The target is corrinoid adenosyltransferase from Phycisphaerae.

Target sequence, possibly a single domain: MPLYTRTGDDGTTGTYGGGRTEKNSARMHAVGDVDELNASIGLLQNKKFQPLQSLLFDVGADLATPLASTQVRRIDANDILFLENWIDTTDEQNEQLKVFVLPGGSLQSAQLHFSRTVCRRAERSIITLLQNGECSSELVIFVNRLSDLLFALARFANKQDGVDDIPWTPRRTEQQ

Starting nanobody, numbered sequentially along the chain: EVQLVESGGGLVQAGGSLRLSCVASGITIGISINAWYRQPPGNERDWVATIYGSYLLYADSVKGRFTVSRDNAKNTLYLQMNSLEPEDTATYYCWDLLSEIWGQGTLVTVSS

The predicted pose of the binder on its target:
Amino acid sequence: MPLYTRTGDDGTTGTYGGGRTEKNSARMHAVGDVDELNASIGLLQNKKFQPLQSLLFDVGADLATPLASTQVRRIDANDILFLENWIDTTDEQNEQLKVFVLPGGSLQSAQLHFSRTVCRRAERSIITLLQNGECSSELVIFVNRLSDLLFALARFANKQDGVDDIPWTPRRTEQQ
Amino acid sequence: EVQLVESGGGLVQAGGSLRLSCVASGITIGISINAWYRQPPGNERDWVATIYGSYLLYADSVKGRFTVSRDNAKNTLYLQMNSLEPEDTATYYCWDLLSEIWGQGTLVTVSS
């Protein structure tokens, strides 16, 4: 079997007339961005995040499956509440912030901030899919909360490693 | 003091069932996220199941066979394990997100 088939050379995946969609479809973008996000969390090599990775497989399956289908579990309000509780519990351990923070600190914290930025890109892709009527609003809410969770976890990782968050102060907060 | 104490492990034949318990003291089960993990002999600790309120999440390897639950009056987390397989042999640990405390574990051995 050849390593390539040439079926995507015109900007599509698969064969014409075979039911494949455009290579640049909003659905394929959103699924790919969530897959990347899940991989970035896997780089942490931290078993604490295995439930989150399982949920991200569910997100991917939901995104990949047309809304009329009942073949997959759909992300719902309870999944969102799970993330919100995780945020709240984690933030109980964090200091109250009054300023923006720079991404960084310990290795775990830096990677969590990276995953947060990947999550925000995935959110934009999912919003595009939602605007086309191709996914639920719960998926957008879920990934929005996930970026907040990753932020809280990145702060907590610095606290656990004894490293302060790196504050960012806008230059015009000084007397002018 | 804060403690999580697992019990209910033992030797069981494949196809059998066990119910694990995790009794908490010094913390309240059910106001935070709780989970079961397991460590097979010679391997790392792996996630099994998570509970928050009525929200339940399971690893693929145990879906349909294991059920996590809690009894708030007894401050106890449970893991009901059915249709046990030799691959389920491990030390089972409970975990609490708020306190970040682990229990000492209870050994489950599934023989064929």
């Amino acid at each position: 079997m050849p390593l390539y088939t040439r079926t995507g050379d015109d900007g599509t995946t698969g064969t014409y007339g075979g039911g494949r969609t455009e290579k640049n479809s909003a659905r394929m973008h959103a699924v790919g961005d969530v897959d990347e996000l899940n991989a970035s969390i896997g780089l942490l090599q931290n078993k604490k995040f295995q439930p989150l990775q399982s949920l991200l497989f569910d997100v991917g399956a939901d995104l990949a499956t047309p809304l009329a289908s009942t073949q997959v579990r759909r992300i719902d309000a309870n999944d969102i509440l799970f993330l919100e509780n995780w945020i709240d519990t984690t933030d109980e351990q964090n200091e109250q912030l009054k300023v923006f923070v720079l991404p960084g600190g310990s290795l775990q914290s830096a990677q969590l901030h990276f995953s947060r930025t990947v999550c925000r890109r995935a959110e934009r892709s999912i919003i595009t899919l939602l605007q086309n009527g191709e996914c639920s609003s719960e998926l957008v809410i879920f990934v929005n909360r996930l970026s907040d969770l990753l932020f809280a976890l990145a702060r907590f990782a610095n606290k656990q490693d004894g490293v302060d968050d790196i504050p960012w102060t806008p230059r015009r907060t000084e007397q002018q | 003091e804060v403690q999580l104490v697992e019990s209910g492990g033992g030797l069981v034949q494949a196809g059998g069932s066990l119910r694990l318990s995790c009794v908490a003291s010094g913390i309240t089960i059910g106001i935070s996220i709780n989970a079961w993990y397991r460590q097979p002999p010679g391997n790392e600790r792996d996630w099994v199941a998570t509970i928050y309120g009525s929200y339940l999440l399971y690893a693929d390897s145990v879906k349909g066979r294991f059920t996590v639950s809690r009894d708030n009056a007894k401050n106890t987390l449970y893991l009901q394990m059915n249709s046990l397989e030799p691959e389920d042999t491990a030390t089972y640990y409970c975990w609490d997100l708020l306190s970040e405390i682990w229990g000492q574990g209870t050994l489950v051995t599934v023989s064929s």

All structures and binding effects described here are predicted by computer, and none has been measured.

## Step 1: I31T

What happens when Ile31, in the binder's CDR1, becomes threonine?

Prediction: The effect is positive, and this design becomes the template for further swaps. Neither side chain keeps a steady contact with the target, so contacts don't explain the gain.

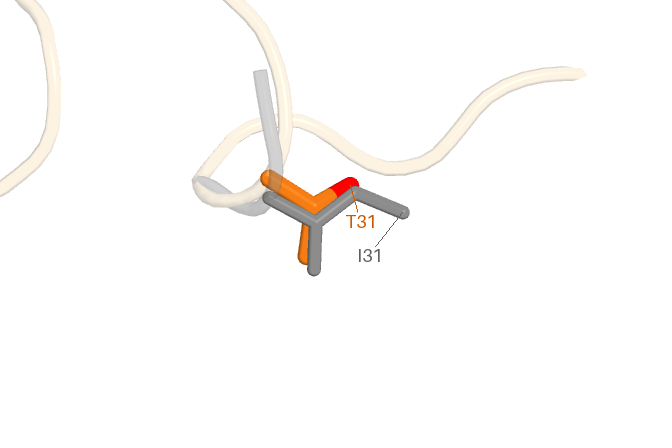
I31T, with the old side chain gray, the new one orange and no target residue (otherwise blue) near enough to draw. In every panel, a dashed line is a polar contact in that particular model; the description keeps to bonds found in a majority of the models.

## Step 2: L98N

How does asparagine do in place of Leu98 in CDR3?

Prediction: It has a positive effect and joins the template. Leucine rests against the target's Thr89 and Gln93, whereas asparagine keeps only Thr89. Elsewhere, binder Tyr52 gains contact with target Phe82. An amide may suit the polar surroundings of position 98 better than a bulky hydrocarbon does.

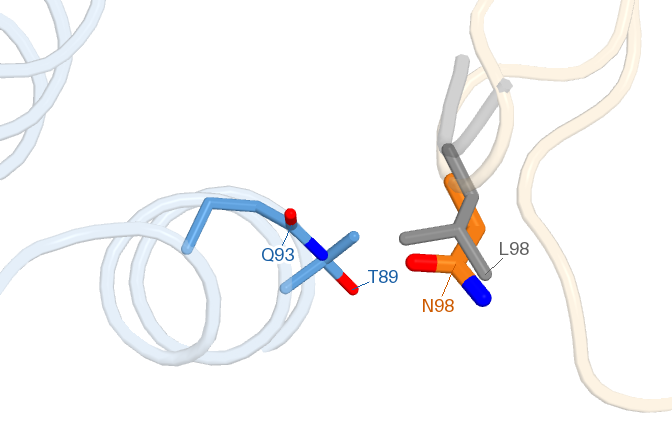
L98N beside the target's Thr89 and Gln93.

## Step 3: T50I and E100V

What if Thr50 in CDR2 becomes isoleucine while Glu100 in CDR3 becomes valine?

Prediction: The effect is strongly negative, and both swaps are dropped. Ile50 keeps threonine's contact with target Phe82 and adds Pro51. Val100, however, gives up glutamate's salt bridge to target Lys48 and its packing against Phe156, merely brushing Gln93 and Phe156. The lost charge pair is a plausible cause, though neither swap is tested alone.

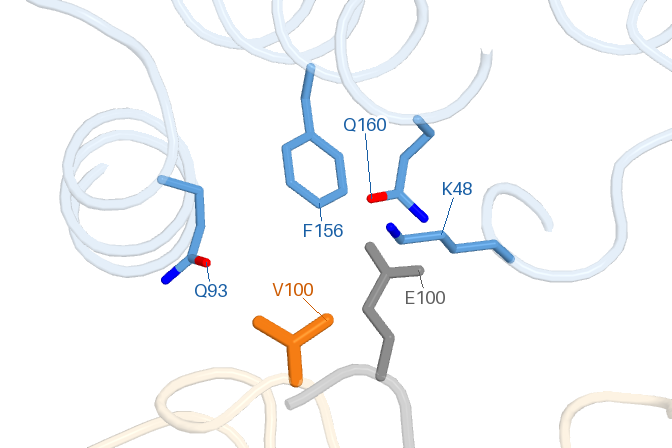
E100V with the target's Lys48, Gln93, Phe156 and Gln160.

## Step 4: Y52M

What does methionine do in place of Tyr52 in CDR2?

Prediction: The swap comes out positive, so the template takes Met52. It retains tyrosine's contacts with target Phe82 and Asn85 and also reaches Leu81. A flexible, nonpolar chain may follow this helix surface more closely than a rigid ring.

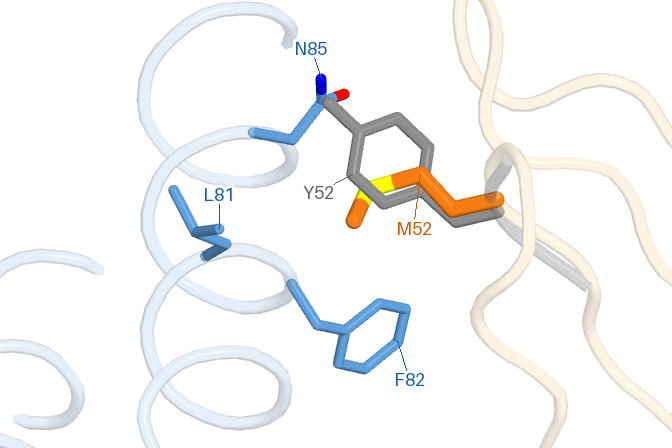
Y52M with the target's Leu81, Phe82 and Asn85.

## Step 5: N98A and E100D

How does the binder respond to two shorter CDR3 side chains, alanine for Asn98 and aspartate for Glu100?

Prediction: Together they have a positive effect, and both are carried forward. Ala98 loses asparagine's hydrogen bond to target Thr89 and only grazes Thr89 and Gln93. Asp100 lets go of target Phe156 but preserves the salt bridge to Lys48, and binder Trp102 now lies against that lysine. The shorter acid may make room for the tryptophan, but this step cannot separate the two swaps.

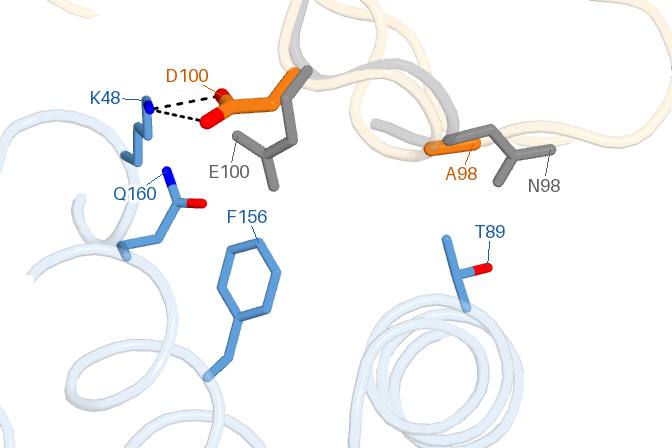
N98A and E100D with the target's Lys48, Thr89, Phe156 and Gln160.

## Step 6: L97R

What comes of replacing Leu97 in CDR3 with arginine?

Prediction: A large negative effect, so Leu97 stays. Arginine sits against target Trp86 and Thr89 as leucine does, and adds hydrogen bonds to Thr89, its backbone and Thr90. Those bonds may not repay the cost of pulling a charged group partly out of water.

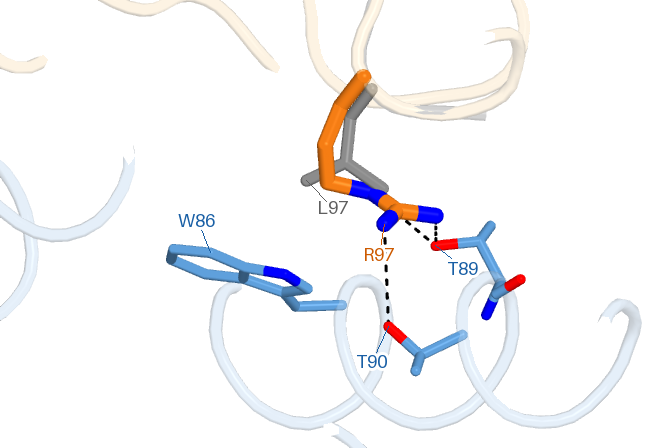
L97R with the target's Trp86, Thr89 and Thr90.

## Step 7: T31I

What if binder Thr31 returns to isoleucine in the current template?

Prediction: The reversal is strongly negative and is discarded. Threonine now lightly touches target Asn85, while isoleucine has no lasting contact. The direction agrees with step 1, but so faint a contact hardly accounts for the size of the drop.

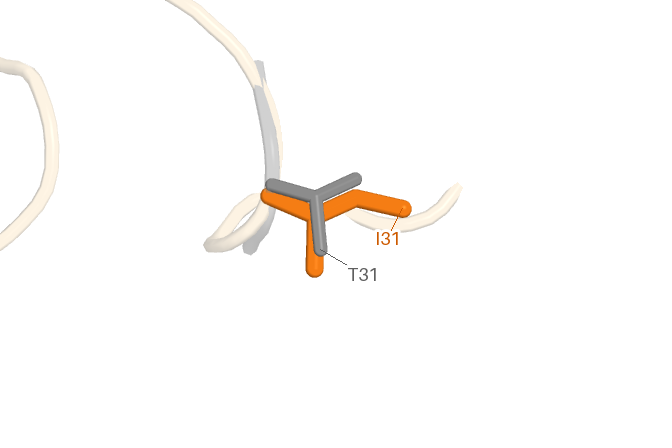
T31I, with no target residue close enough to show.

## Step 8: Y55D

How does aspartate fare in place of Tyr55 in CDR2?

Prediction: Its effect is strongly negative, and the template keeps Tyr55. Tyrosine lies across target Asn78, Asp79 and Phe82 and hydrogen-bonds to Asp79. Aspartate packs only against Asn78 and puts its negative charge near Asp79, so repulsion probably compounds the lost packing. Binder Ile33 also loses its packing with target Asn85, as does binder Glu44 with target Lys47.

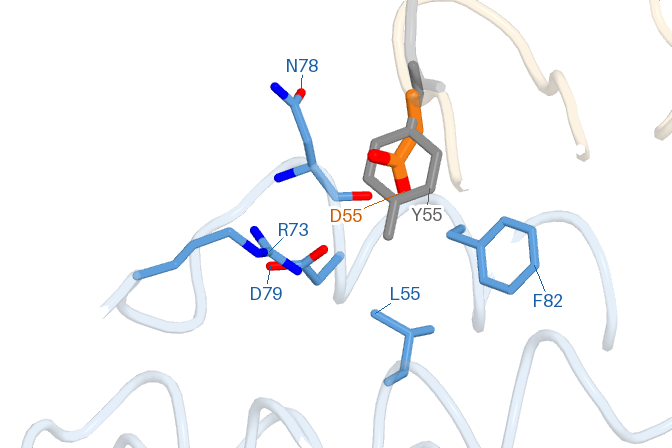
Y55D with the target's Leu55, Arg73, Asn78, Asp79 and Phe82.

## Step 9: T31L

What about leucine for the binder's Thr31?

Prediction: The effect is large and negative, leaving Thr31 in place. The light touch on target Asn85 disappears, and nothing steady replaces it. With isoleucine and leucine both faring poorly, this position may disfavor greasy side chains that find no partner on the target.

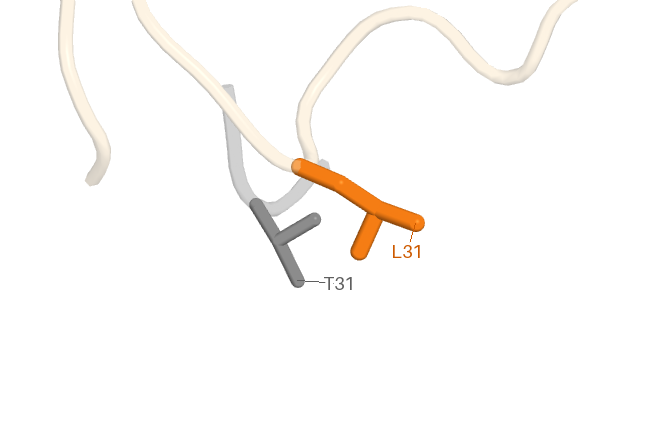
T31L, with no target residue within drawing range.

## Step 10: L57V

What follows when Leu57 in CDR2 is shortened to valine?

Prediction: The swap has a strongly negative effect and is not kept. Leucine nestles against target Pro51 and Leu55, but valine only skims Ser54. It is still hydrophobic, yet apparently too short to reach that patch.

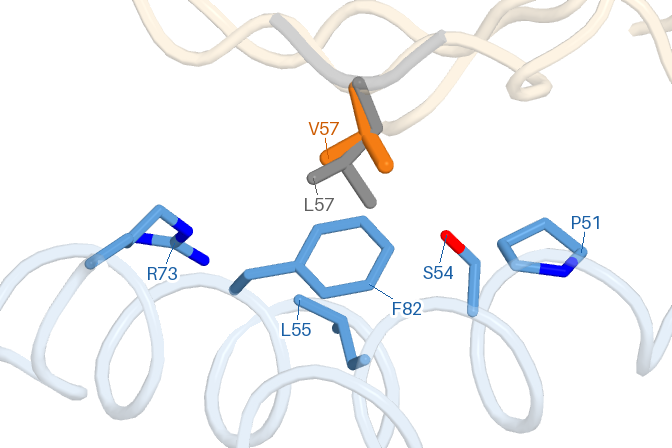
L57V with target residues including Pro51, Ser54 and Leu55.

## Step 11: L57F and L97W

What if the binder's Leu57 becomes phenylalanine and its Leu97 becomes tryptophan?

Prediction: The pair is strongly negative, so both leucines remain. In the template, Leu57 meets target Pro51 and Leu55, and Leu97 meets target Trp86 and Thr89. The variant cannot be placed reliably on the target, leaving its contacts unknown. One or both rings may be too bulky.

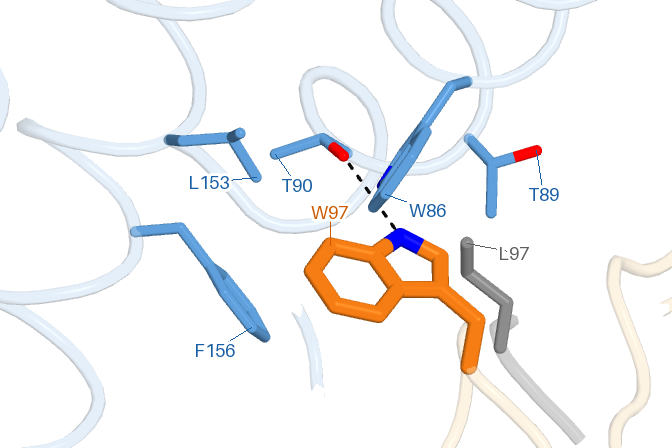
L97W with the target's Trp86, Thr89, Thr90, Leu153 and Phe156.

## Step 12: I33E

How does glutamate compare with Ile33 in CDR1?

Prediction: The effect is about neutral, and the template is unchanged. Isoleucine contacts target Phe82, Asn85 and Trp86, while glutamate holds only Phe82. Meanwhile, binder Ser32 gains hydrogen bonds to target Asn85 and Thr89, and binder Asp46 gains one to target Gln50. These may offset the lost packing.

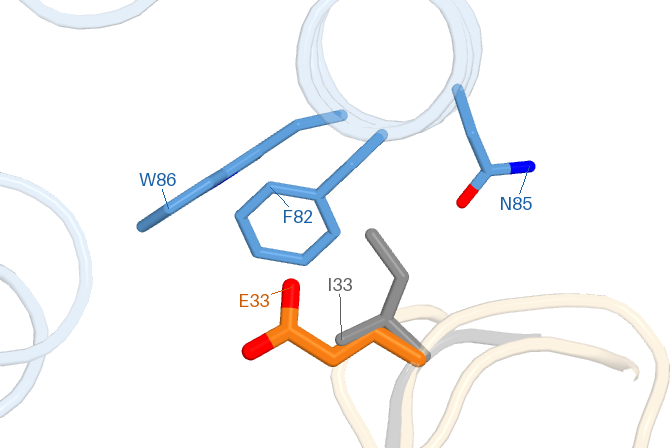
I33E with the target's Phe82, Asn85 and Trp86.

## Step 13: T31N

What does asparagine do in place of binder Thr31?

Prediction: There is essentially no change, and Thr31 is retained. Both residues graze target Asn85, and a new backbone hydrogen bond from binder Ala98 to target Gln93 brings no clear benefit. The four residues tried at position 31 suggest a preference for small, polar side chains.

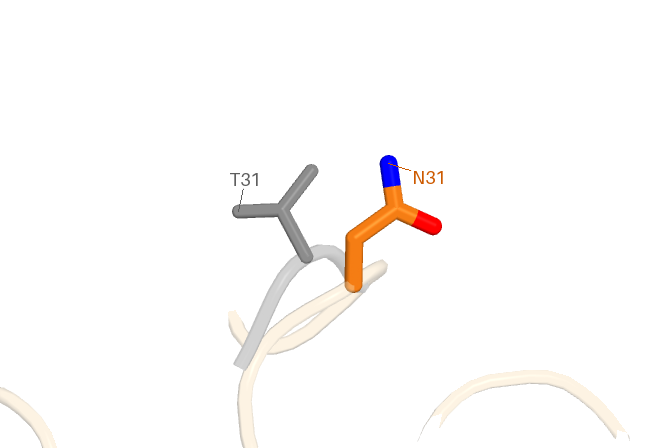
T31N, with no target residue near enough to appear.

## Step 14: D100E

What happens if binder Asp100 goes back to glutamate while Ala98 stays?

Prediction: The effect is negative, so the template holds on to Asp100. Either acid forms the salt bridge with target Lys48. Glutamate regains target Phe156, but binder Trp102 loses its packing against Lys48. This isolates aspartate as helpful, perhaps because the tryptophan contact is worth more than the one with Phe156.

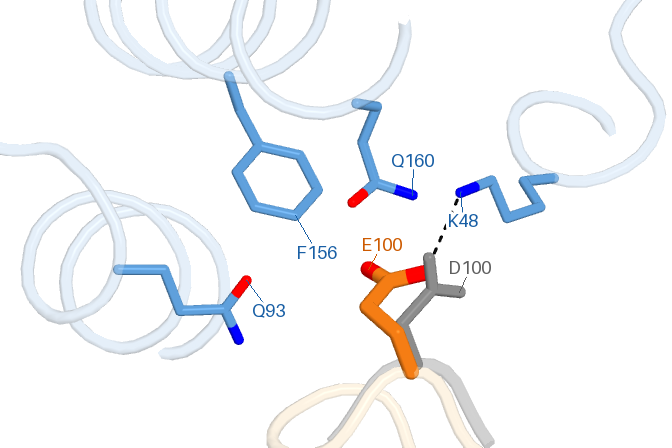
D100E with the target's Lys48, Gln93, Phe156 and Gln160.

## Step 15: Y55T

How does threonine perform in place of the binder's Tyr55?

Prediction: A strongly negative effect rules it out of the template. Threonine touches target Phe82 and hydrogen-bonds to the backbone of Asn78, but loses tyrosine's packing with Asn78 and Asp79 and its hydrogen bond to Asp79. Since threonine is uncharged, repulsion is probably not the whole story in step 8.

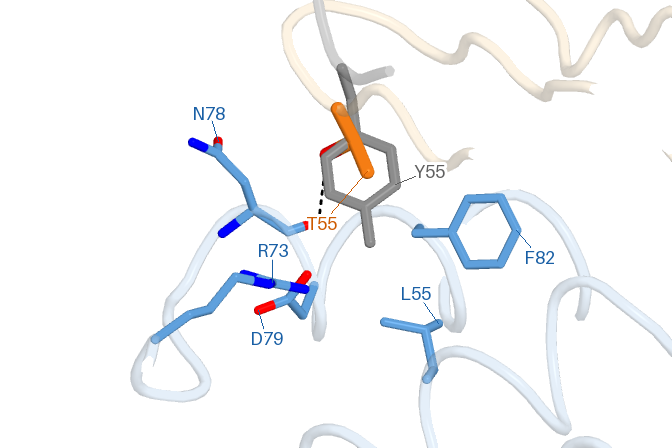
Y55T with the target's Leu55, Arg73, Asn78, Asp79 and Phe82.

## Step 16: L57S and D100E

What results from pairing serine for binder Leu57 with glutamate for Asp100?

Prediction: The combined effect is strongly negative, and neither swap is adopted. Serine loses target Pro51 and Leu55 without finding another steady partner. Glu100 keeps the salt bridge to target Lys48 and adds Phe156, while binder Trp102 again leaves Lys48. Binder Ser32 gains a hydrogen bond to target Thr89. D100E alone costs less, which suggests that L57S adds to the damage.

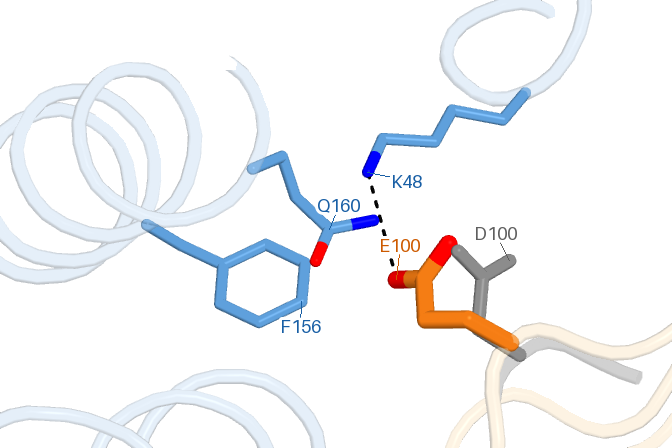
D100E with the target's Lys48, Phe156 and Gln160.

## The final design

The best design is the template from step 5, carrying I31T, Y52M, L98A and E100D. Relative to the starting nanobody, the predicted effect is strongly positive, and the interface is modelled with confidence.

Final sequence: EVQLVESGGGLVQAGGSLRLSCVASGITIGTSINAWYRQPPGNERDWVATIMGSYLLYADSVKGRFTVSRDNAKNTLYLQMNSLEPEDTATYYCWDLASDIWGQGTLVTVSS

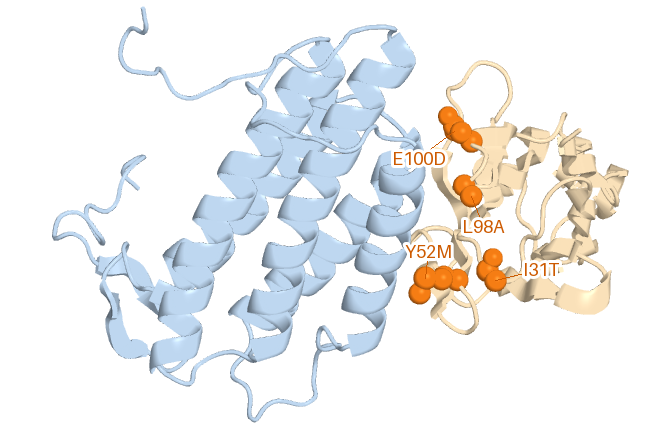
The final complex, with the target pale blue, the binder pale orange and side chains that differ from the start as orange spheres.

## What this target wants

The predictions favor well-fitted, largely nonpolar side chains on the target's helices. Binder Ile33, Thr50, Met52 and Tyr55 surround target Phe82. Methionine is preferred to tyrosine at 52, while 55 does best with tyrosine, which both packs and hydrogen-bonds to target Asp79. Leucine is favored at binder 57, against target Pro51 and Leu55, and at 97, against target Trp86 and Thr89.

Two target lysines are met by acids and aromatic rings. Lys48 pairs with binder Asp100, preferred to glutamate, and packs with binder Trp95 and Trp102. Lys47 engages the binder's framework residues Tyr37, Glu44 and Asp46, while binder Trp47 covers target Gln50, Pro51 and Ser54. These framework positions are never varied, so their preferences are unknown.

At the binder's margins, the predictions favor a small polar residue at 31 and something smaller than leucine at 98, and they tolerate glutamate at 33. They disfavor isoleucine or leucine at 31, short side chains at 55 or 57, and arginine at 97, along with the pairs T50I with E100V and L57F with L97W. Extra hydrogen bonds alone are no guarantee of better predicted binding.